# Tuning a nanobody against PqqD

The target was PqqD from Lysobacter, the peptide chaperone of pyrroloquinoline quinone biosynthesis.

Target sequence: MATLTPSSVLRLASGVRLCRDVVRGQWVLLAPERVIELDDIAYEVLARLDGQGDINSLVALLSRDFQADPSQISDDVMELLDVLHGKQLLCK

Starting nanobody (VHH): QVQLVESGGGLVQAEGSLRLSCLVSGDISDAVYMGWYRQAPGKQREFVARIWSSGRTEYADSVRGRFTISKDNSKKTLYLQMGSLQPEDTAVYYCRLGLPDDYWGQGTQVTVSS

This is the structural model for those sequences.
């Protein structure tokens, strides 16, 4: 699979959706053969994937919404997205 | 397979300190973050502290300035240094390895008496 770059545009892969697990009081990714529990930061990143903006714009949104320096969070956000993309939970 | 084993909990008087440890067995080289959560009886589990693979840390407001998260990669151990403990810090504390796979420990009880 191609490596992500800051100009990549991502969305949830086919058959993957973000859902609230009301029994456990947390967000999950539902995938065809697995459920992935999300912590609050993973949820906030994934909730902002709209298939329109690139990773740079996603980092800017997160930086604004959480009052964080974009240079400090961009590597963490890129690493999280790269891992999920490599697991085929995201697609370009 | 990854297993997480917490230790260091116990009974402590208010204003006291404890250090929690979480020993990780298995390969953690691709974990995005490690962290601590806690759950008091009858309440939902809440975030306490997180450390990213980059070393960047985050804390819940209720513990900022009193707790310190750290890790020792050579020992595969995550730590939570808890200072100035108060009765409201009483909870079961869980360590967590974040994505790509989500792993939780079994928890360690921390009880703070007044």
């Amino acid at each position: 699979m191609a490596t992500l770059t800051p100009s990549s545009v991502l969305r949830l892969a086919s058959g993957v959706r973000l859902c609230r697990d009301v029994v456990r009081g947390q967000w999950v990714l539902l995938a065809p053969e697995r459920v992935i529990e999300l912590d609050d930061i993973a949820y906030e990143v994934l909730a902002r994937l709209d298939g329109q903006g690139d990773i740079n714009s996603l980092v800017a949104l997160l930086s604004r919404d959480f009052q964080a320096d974009p240079s400090q969070i961009s590597d963490d956000v890129m690493e999280l997205l790269d891992v999920l993309h490599g697991k085929q939970l995201l697609c370009k | 397979q990854v297993q997480l084993v917490e230790s260091g909990g116990g009974l402590v008087q208010a204003e006291g300190s404890l250090r929690l440890s979480c020993l990780v067995s298995g390969d953690i080289s691709d974990a995005v973050y490690m962290g601590w959560y806690r759950q008091a009886p009858g309440k939902q589990r809440e975030f306490v502290a997180r450390i990213w693979s980059s070393g960047r840390t985050e804390y819940a407001d209720s513990v900022r300035g009193r707790f310190t998260i750290s890790k020792d990669n050579s020992k595969k151990t995550l730590y939570l240094q808890m200072g100035s403990l108060q009765p409201e810090d009483t909870a079961v504390y869980y360590c967590r390895l974040g994505l790509p796979d989500d792993y939780w420990g079994q928890g360690t009880q921390v009880t703070v008496s007044s």

Residues are numbered sequentially along each chain, not by an antibody scheme. The site on PqqD spanned two helical stretches, a strand and a short loop. It mixed hydrophobic residues (I41, A42, L80, V83, L84) with acidic ones (E37, D39, D40, D76, E79) and the basic R34 and K87.

The starting nanobody met the hydrophobic surface mainly with V32 in CDR1, W52 in CDR2, and L99 and P100 in CDR3, while its CDR2 arginines and serines paired with target acids. All structures here, and all gains, losses and ties, are computed estimates rather than measurements. Each mutant was compared with the best so far, called the working design.

## 1. S53→N

Predicted affinity increased with S53→N in CDR2. Serine had hydrogen-bonded to target E79, and asparagine kept that bond while also resting against the glutamate. Its longer side chain probably gave a closer fit without sacrificing polarity. The mutation was carried forward.

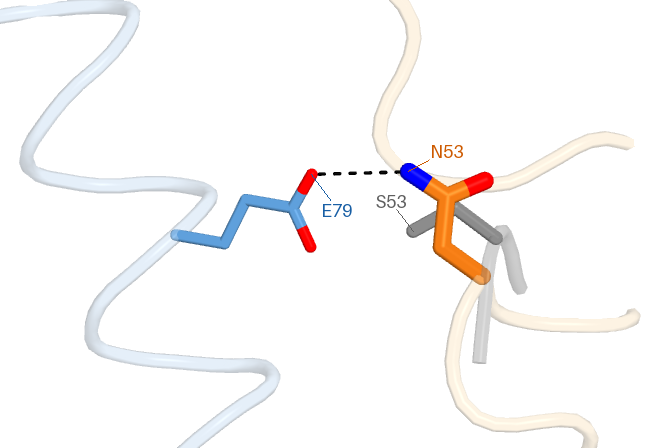
S53→N beside target E79, with the old side chain in gray, the new one in orange and the target in blue. Only one of the repeated predictions is pictured each time, with dashes for its possible hydrogen bonds; the discussion ignores those that don't recur across predictions.

## 2. V32→H

The CDR1 mutant V32→H scored far below the working design. Valine had nestled against target E79, L80 and V83, whereas with histidine the nanobody could not be placed reliably. A larger, polar ring may suit this mostly hydrophobic stretch of helix poorly.

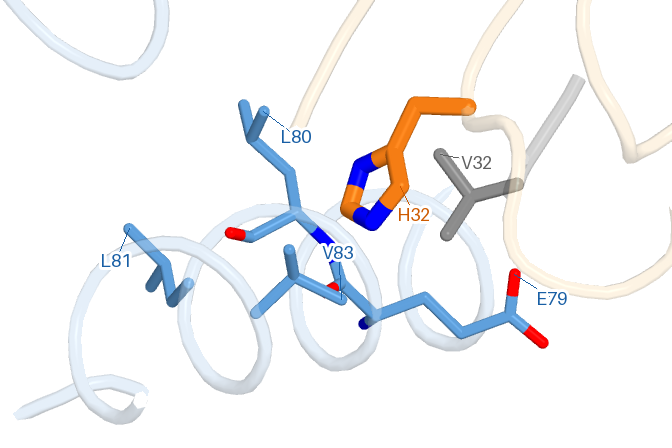
V32→H with target E79, L80, L81 and V83.

## 3. R56→I + L99→K

Together, R56→I + L99→K were expected to reduce affinity sharply. In CDR2, R56 had formed a salt bridge with target D76 and touched I73; in CDR3, L99 had lain against target A42. No convincing complex emerged. Losing the charge pair or bringing lysine to a nonpolar surface could each be responsible.

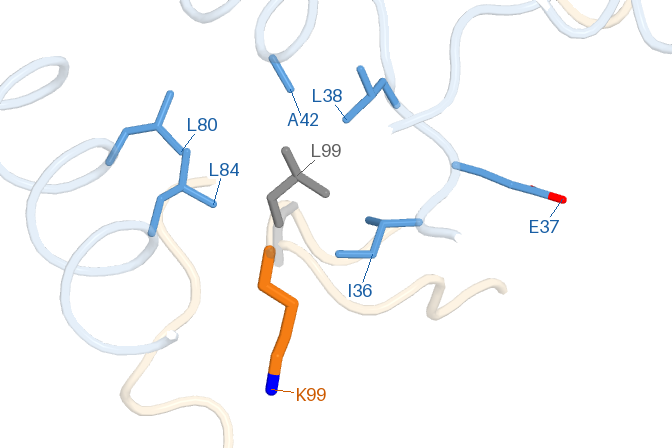
L99→K, laid onto the earlier design's pose, near target L38, A42, L80 and L84.

## 4. Y33→I + N53→I

Y33→I + N53→I underperformed badly in silico. The CDR1 tyrosine had hydrogen-bonded to target D39 and leaned on D39 and I41, while the CDR2 asparagine had bonded to target E79. Isoleucine side chains can make neither bond, a plausible cost, but the mutant's placement was uncertain and the two effects could not be separated.

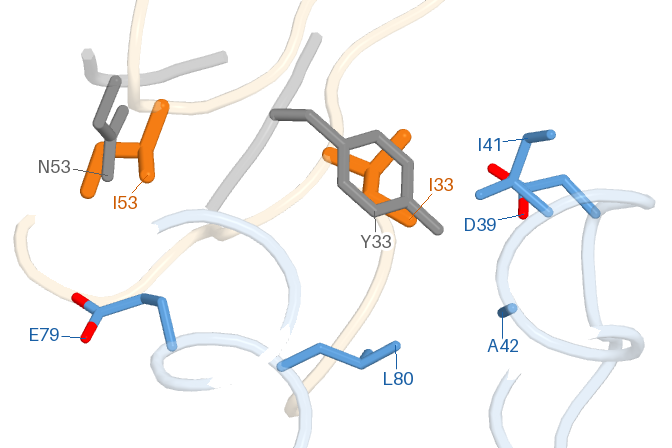
Y33→I + N53→I with target D39, I41, A42, E79 and L80.

## 5. G98→R

With G98→R in CDR3, predicted affinity decreased steeply. Glycine had made no consistent contact with the target, and the mutant had no dependable binding geometry, so contacts do not explain the loss. Arginine may have been too long to fit, despite the acids nearby.

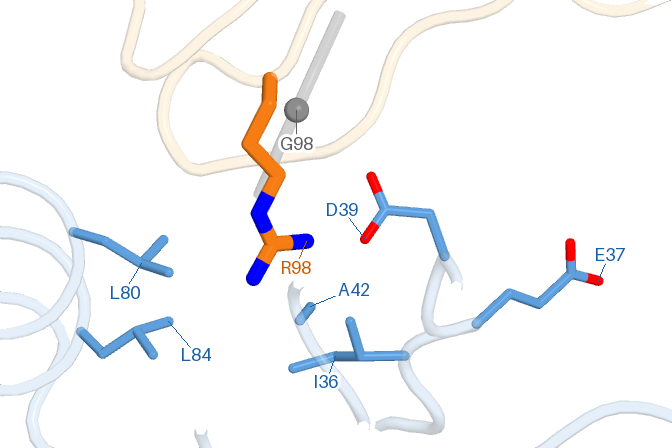
G98→R, laid onto the earlier design's pose, near target I36, E37, D39 and A42.

## 6. V32→L

V32→L was expected to reduce affinity greatly. Leucine preserved the hydrophobic character of the CDR1 side chain facing target E79, L80 and V83, yet the complex became uncertain. Taken with the histidine result, this suggested that size and shape mattered here, and that greasiness alone was not enough.

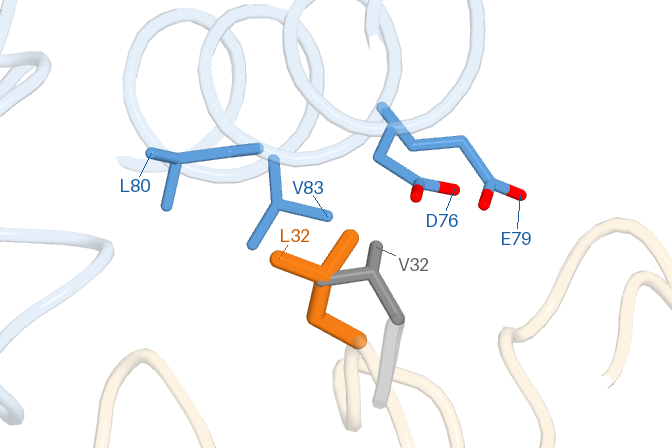
V32→L with target D76, E79, L80 and V83.

## 7. S54→D + R96→Y

The pair S54→D + R96→Y scored far below the working design. S54 in CDR2 had hydrogen-bonded to target D76, and R96 in CDR3 had rested against target D39. The mutant gave no trustworthy arrangement to inspect. Aspartate could have repelled target D76, although the tyrosine may also have contributed.

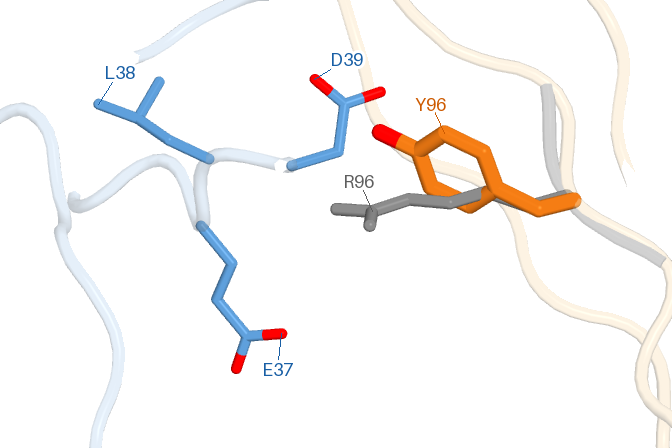
R96→Y, laid onto the earlier design's pose, beside target E37, L38 and D39.

## 8. W52→Y

Swapping one CDR2 aromatic for another, W52→Y, caused a large decrease in predicted affinity. Tryptophan had covered target I41 and D76, and with tyrosine the binding mode was unresolved. The smaller ring probably could not fill the same space.

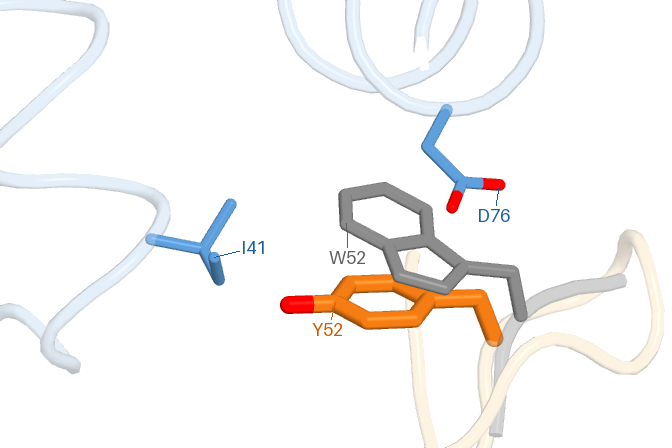
W52→Y with target I41 and D76.

## 9. R50→I

In silico, R50→I underperformed by a wide margin. This CDR2 arginine had made a salt bridge to target D40 while lying against I41, and the mutant could not be positioned with confidence. Isoleucine offered hydrophobic surface, but presumably lacked the necessary reach and charge.

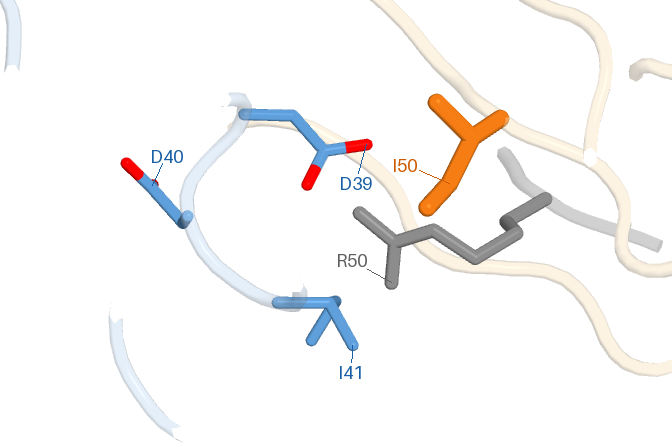
R50→I with target D39, D40 and I41.

## 10. R96→D + D102→Y

The CDR3 mutations R96→D + D102→Y were expected to enhance affinity, and both joined N53 in the working design. D102 had held a negative charge near target E37, which the neutral tyrosine only grazed. Position 96 went the other way, trading arginine's contact with target D39 for a like charge beside it. The nanobody's framework Y37 also gained contact with target D40. Relief near E37 may have outweighed the new repulsion, but this mutant alone could not assign credit.

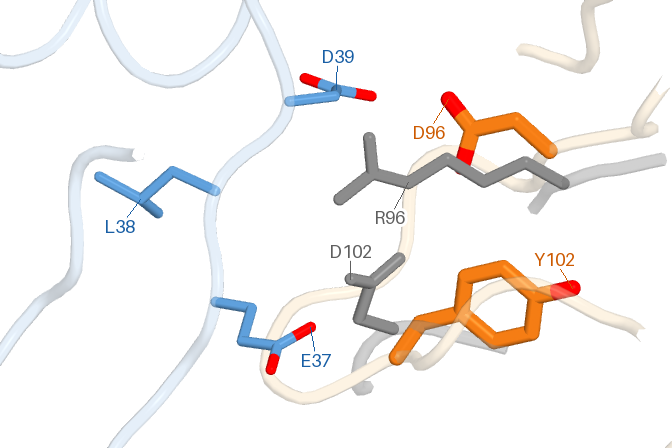
R96→D + D102→Y with target E37, L38 and D39.

## 11. N53→L

Predicted affinity decreased markedly with N53→L, and no reliable complex was obtained. Leucine is close to asparagine in size but cannot hydrogen-bond to target E79. Since both serine and asparagine had made that bond, a polar donor appeared to matter at this CDR2 position.

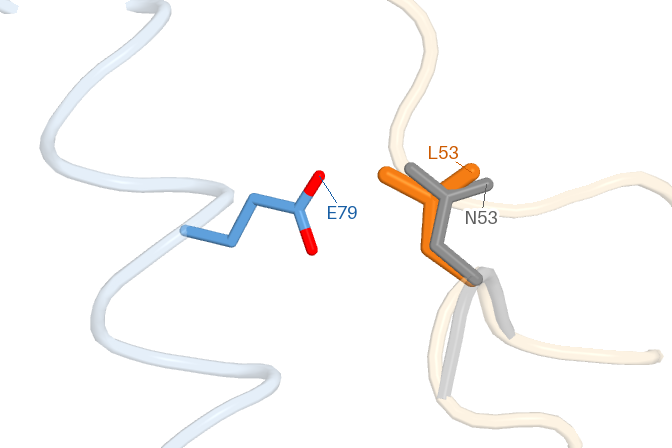
N53→L, laid onto the earlier design's pose, beside target E79.

## 12. G98→P

G98→P outperformed the working design in silico and was kept. Where glycine had lacked a steady partner, proline settled against target D39. The nanobody's D96 no longer sat close to that acid, though its Y37 lost contact with target D40. Unlike arginine, proline is compact and restricts the backbone, so it may have added contact while holding CDR3 in a favorable shape.

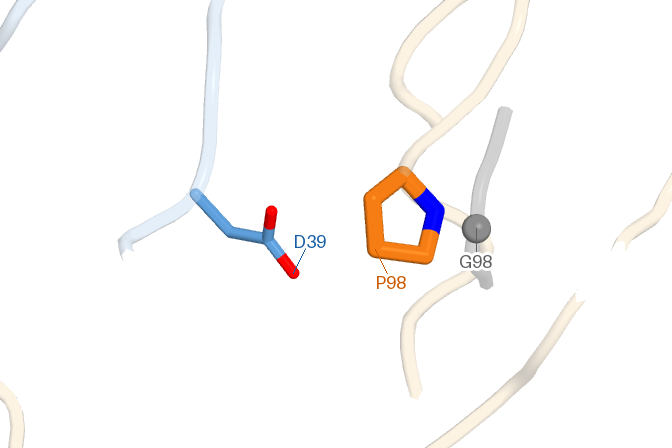
G98→P with target D39.

## 13. P100→V

The CDR3 mutant P100→V scored below the working design. Proline had sat against target V83 and K87, but valine found no lasting contact, and the nanobody's Y102 lost touch with target D39. New contacts from its D30 to target V83 and its L99 to target L84 apparently did not compensate.

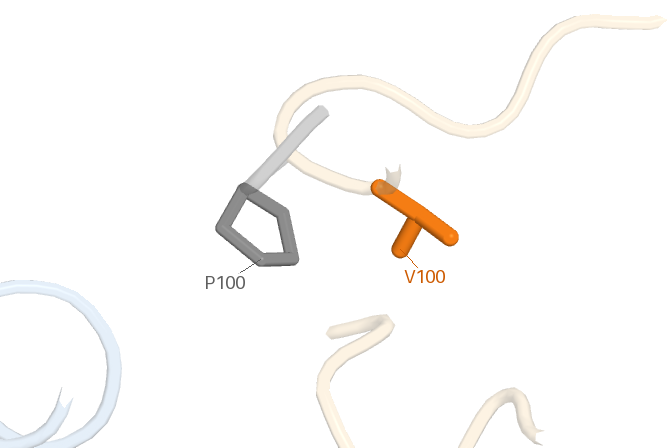
P100→V, with the old binder laid onto the new pose and no target residue close enough to draw.

## 14. D30→N

D30→N in CDR1 was expected to reduce affinity severely. Aspartate had lain against target K87 and formed a salt bridge with it; with asparagine, the nanobody's position was in doubt. The two side chains have nearly the same shape, which pointed to the lost negative charge as the cause.

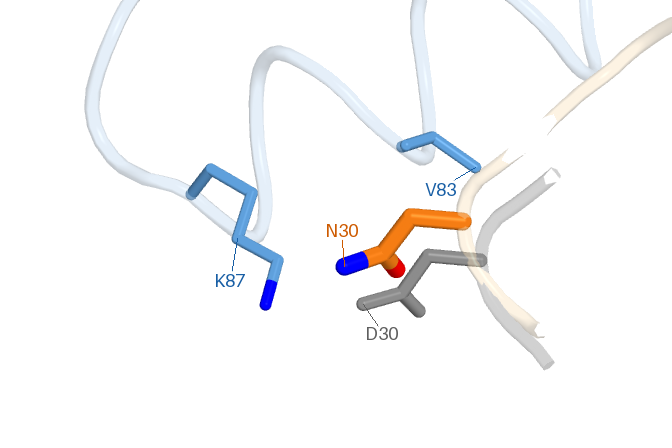
D30→N, laid onto the earlier design's pose, near target V83 and K87.

## 15. Y102→D

The reversion Y102→D decreased predicted affinity. By now the tyrosine rested against target E37 and D39, and aspartate restored the like-charge encounter with E37. Elsewhere in CDR3, D96 again approached target D39, P98 lost contact with that residue, and L99 left target L80, although the P100 backbone gained a hydrogen bond to target R34. This supported a benefit from tyrosine itself, at least in this background.

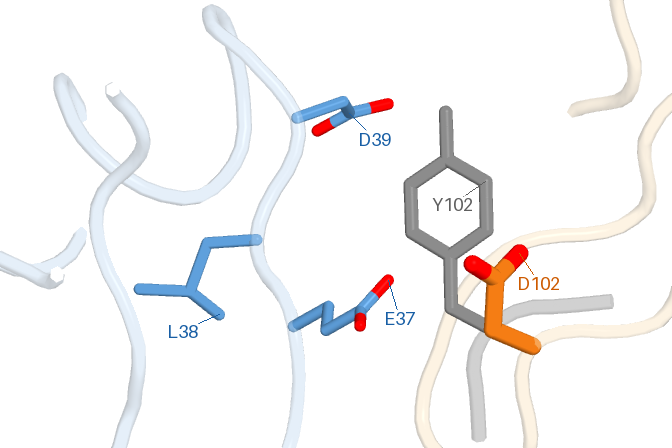
Y102→D with target E37, L38 and D39.

## 16. A31→S

A31→S scored about level with the working design and was not adopted. Alanine and serine both merely brushed target E79, so the added hydroxyl seemed to have little to do at this CDR1 position.

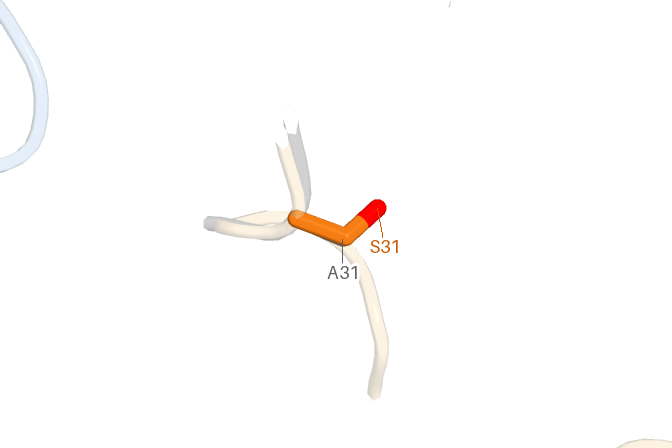
A31→S, with no target residue close enough to draw.

## 17. L99→W

L99→W in CDR3 underperformed in silico. Leucine had contacted target A42 and L80, and tryptophan kept both while also reaching L38 and L84. However, the nanobody's D96 moved back near target D39. The bulky ring may have shifted the loop at a cost greater than the extra packing could repay.

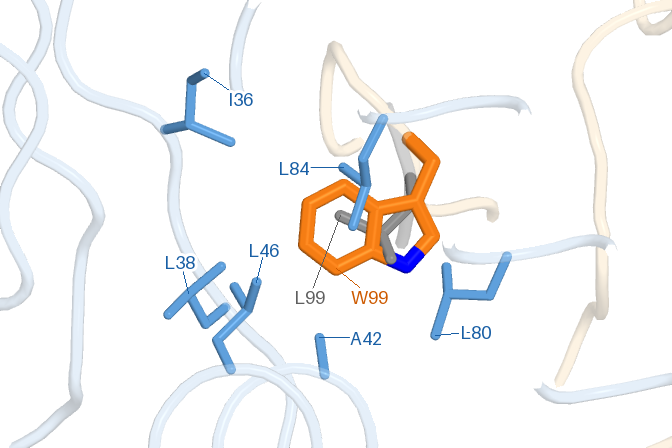
L99→W with target I36, L38, A42, L46, L80 and L84.

## The final design

The best design was mutant 12, carrying S53→N + R96→D + G98→P + D102→Y. It scored far above the starting nanobody, and its interface was modelled with confidence.

Final sequence: QVQLVESGGGLVQAEGSLRLSCLVSGDISDAVYMGWYRQAPGKQREFVARIWNSGRTEYADSVRGRFTISKDNSKKTLYLQMGSLQPEDTAVYYCDLPLPDYYWGQGTQVTVSS

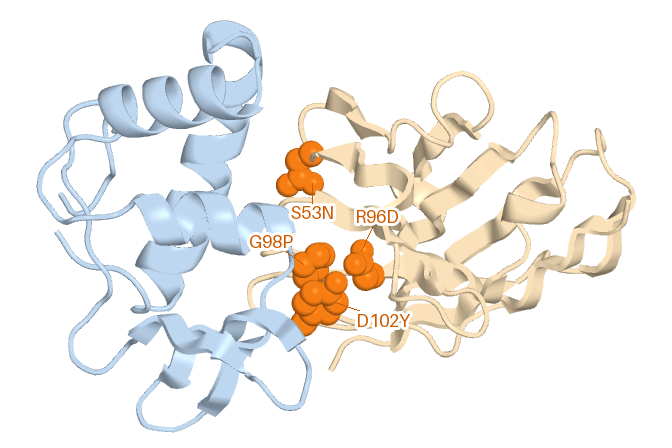
The final complex, with the target in pale blue, the nanobody in pale orange and the side chains that differ from the start as orange spheres.

## What this target wants from a binder

On the target's hydrophobic surface, the predictions favored closely fitted nanobody side chains: compact V32 against L80 and V83, broad W52 against I41, L99 against A42 and L80, and P100 against V83. Even conservative swaps at 32 and 52 were strongly disfavored.

For the target's charged residues, they favored complementary partners: an acid at nanobody position 30 for K87, arginine at 50 for D40, and a hydrogen-bond donor at 53 for E79. The nanobody's Y33 bonded to target D39, and its S54 and R56 to target D76, but these were only mutated in pairs, so their individual worth is less certain. The final model also linked its Y37 to target D40 and its D101 to target R34, neither of which was tested.

Near target E37 and D39, the predictions favored neutral rings in CDR3, with proline at 98 and tyrosine at 102. The nanobody's D96 was never assessed alone. The changes to avoid, by these estimates, are an acid at 102, extra bulk at 32 or 99, arginine at 98, and hydrophobic replacements for the polar partners at 50 and 53.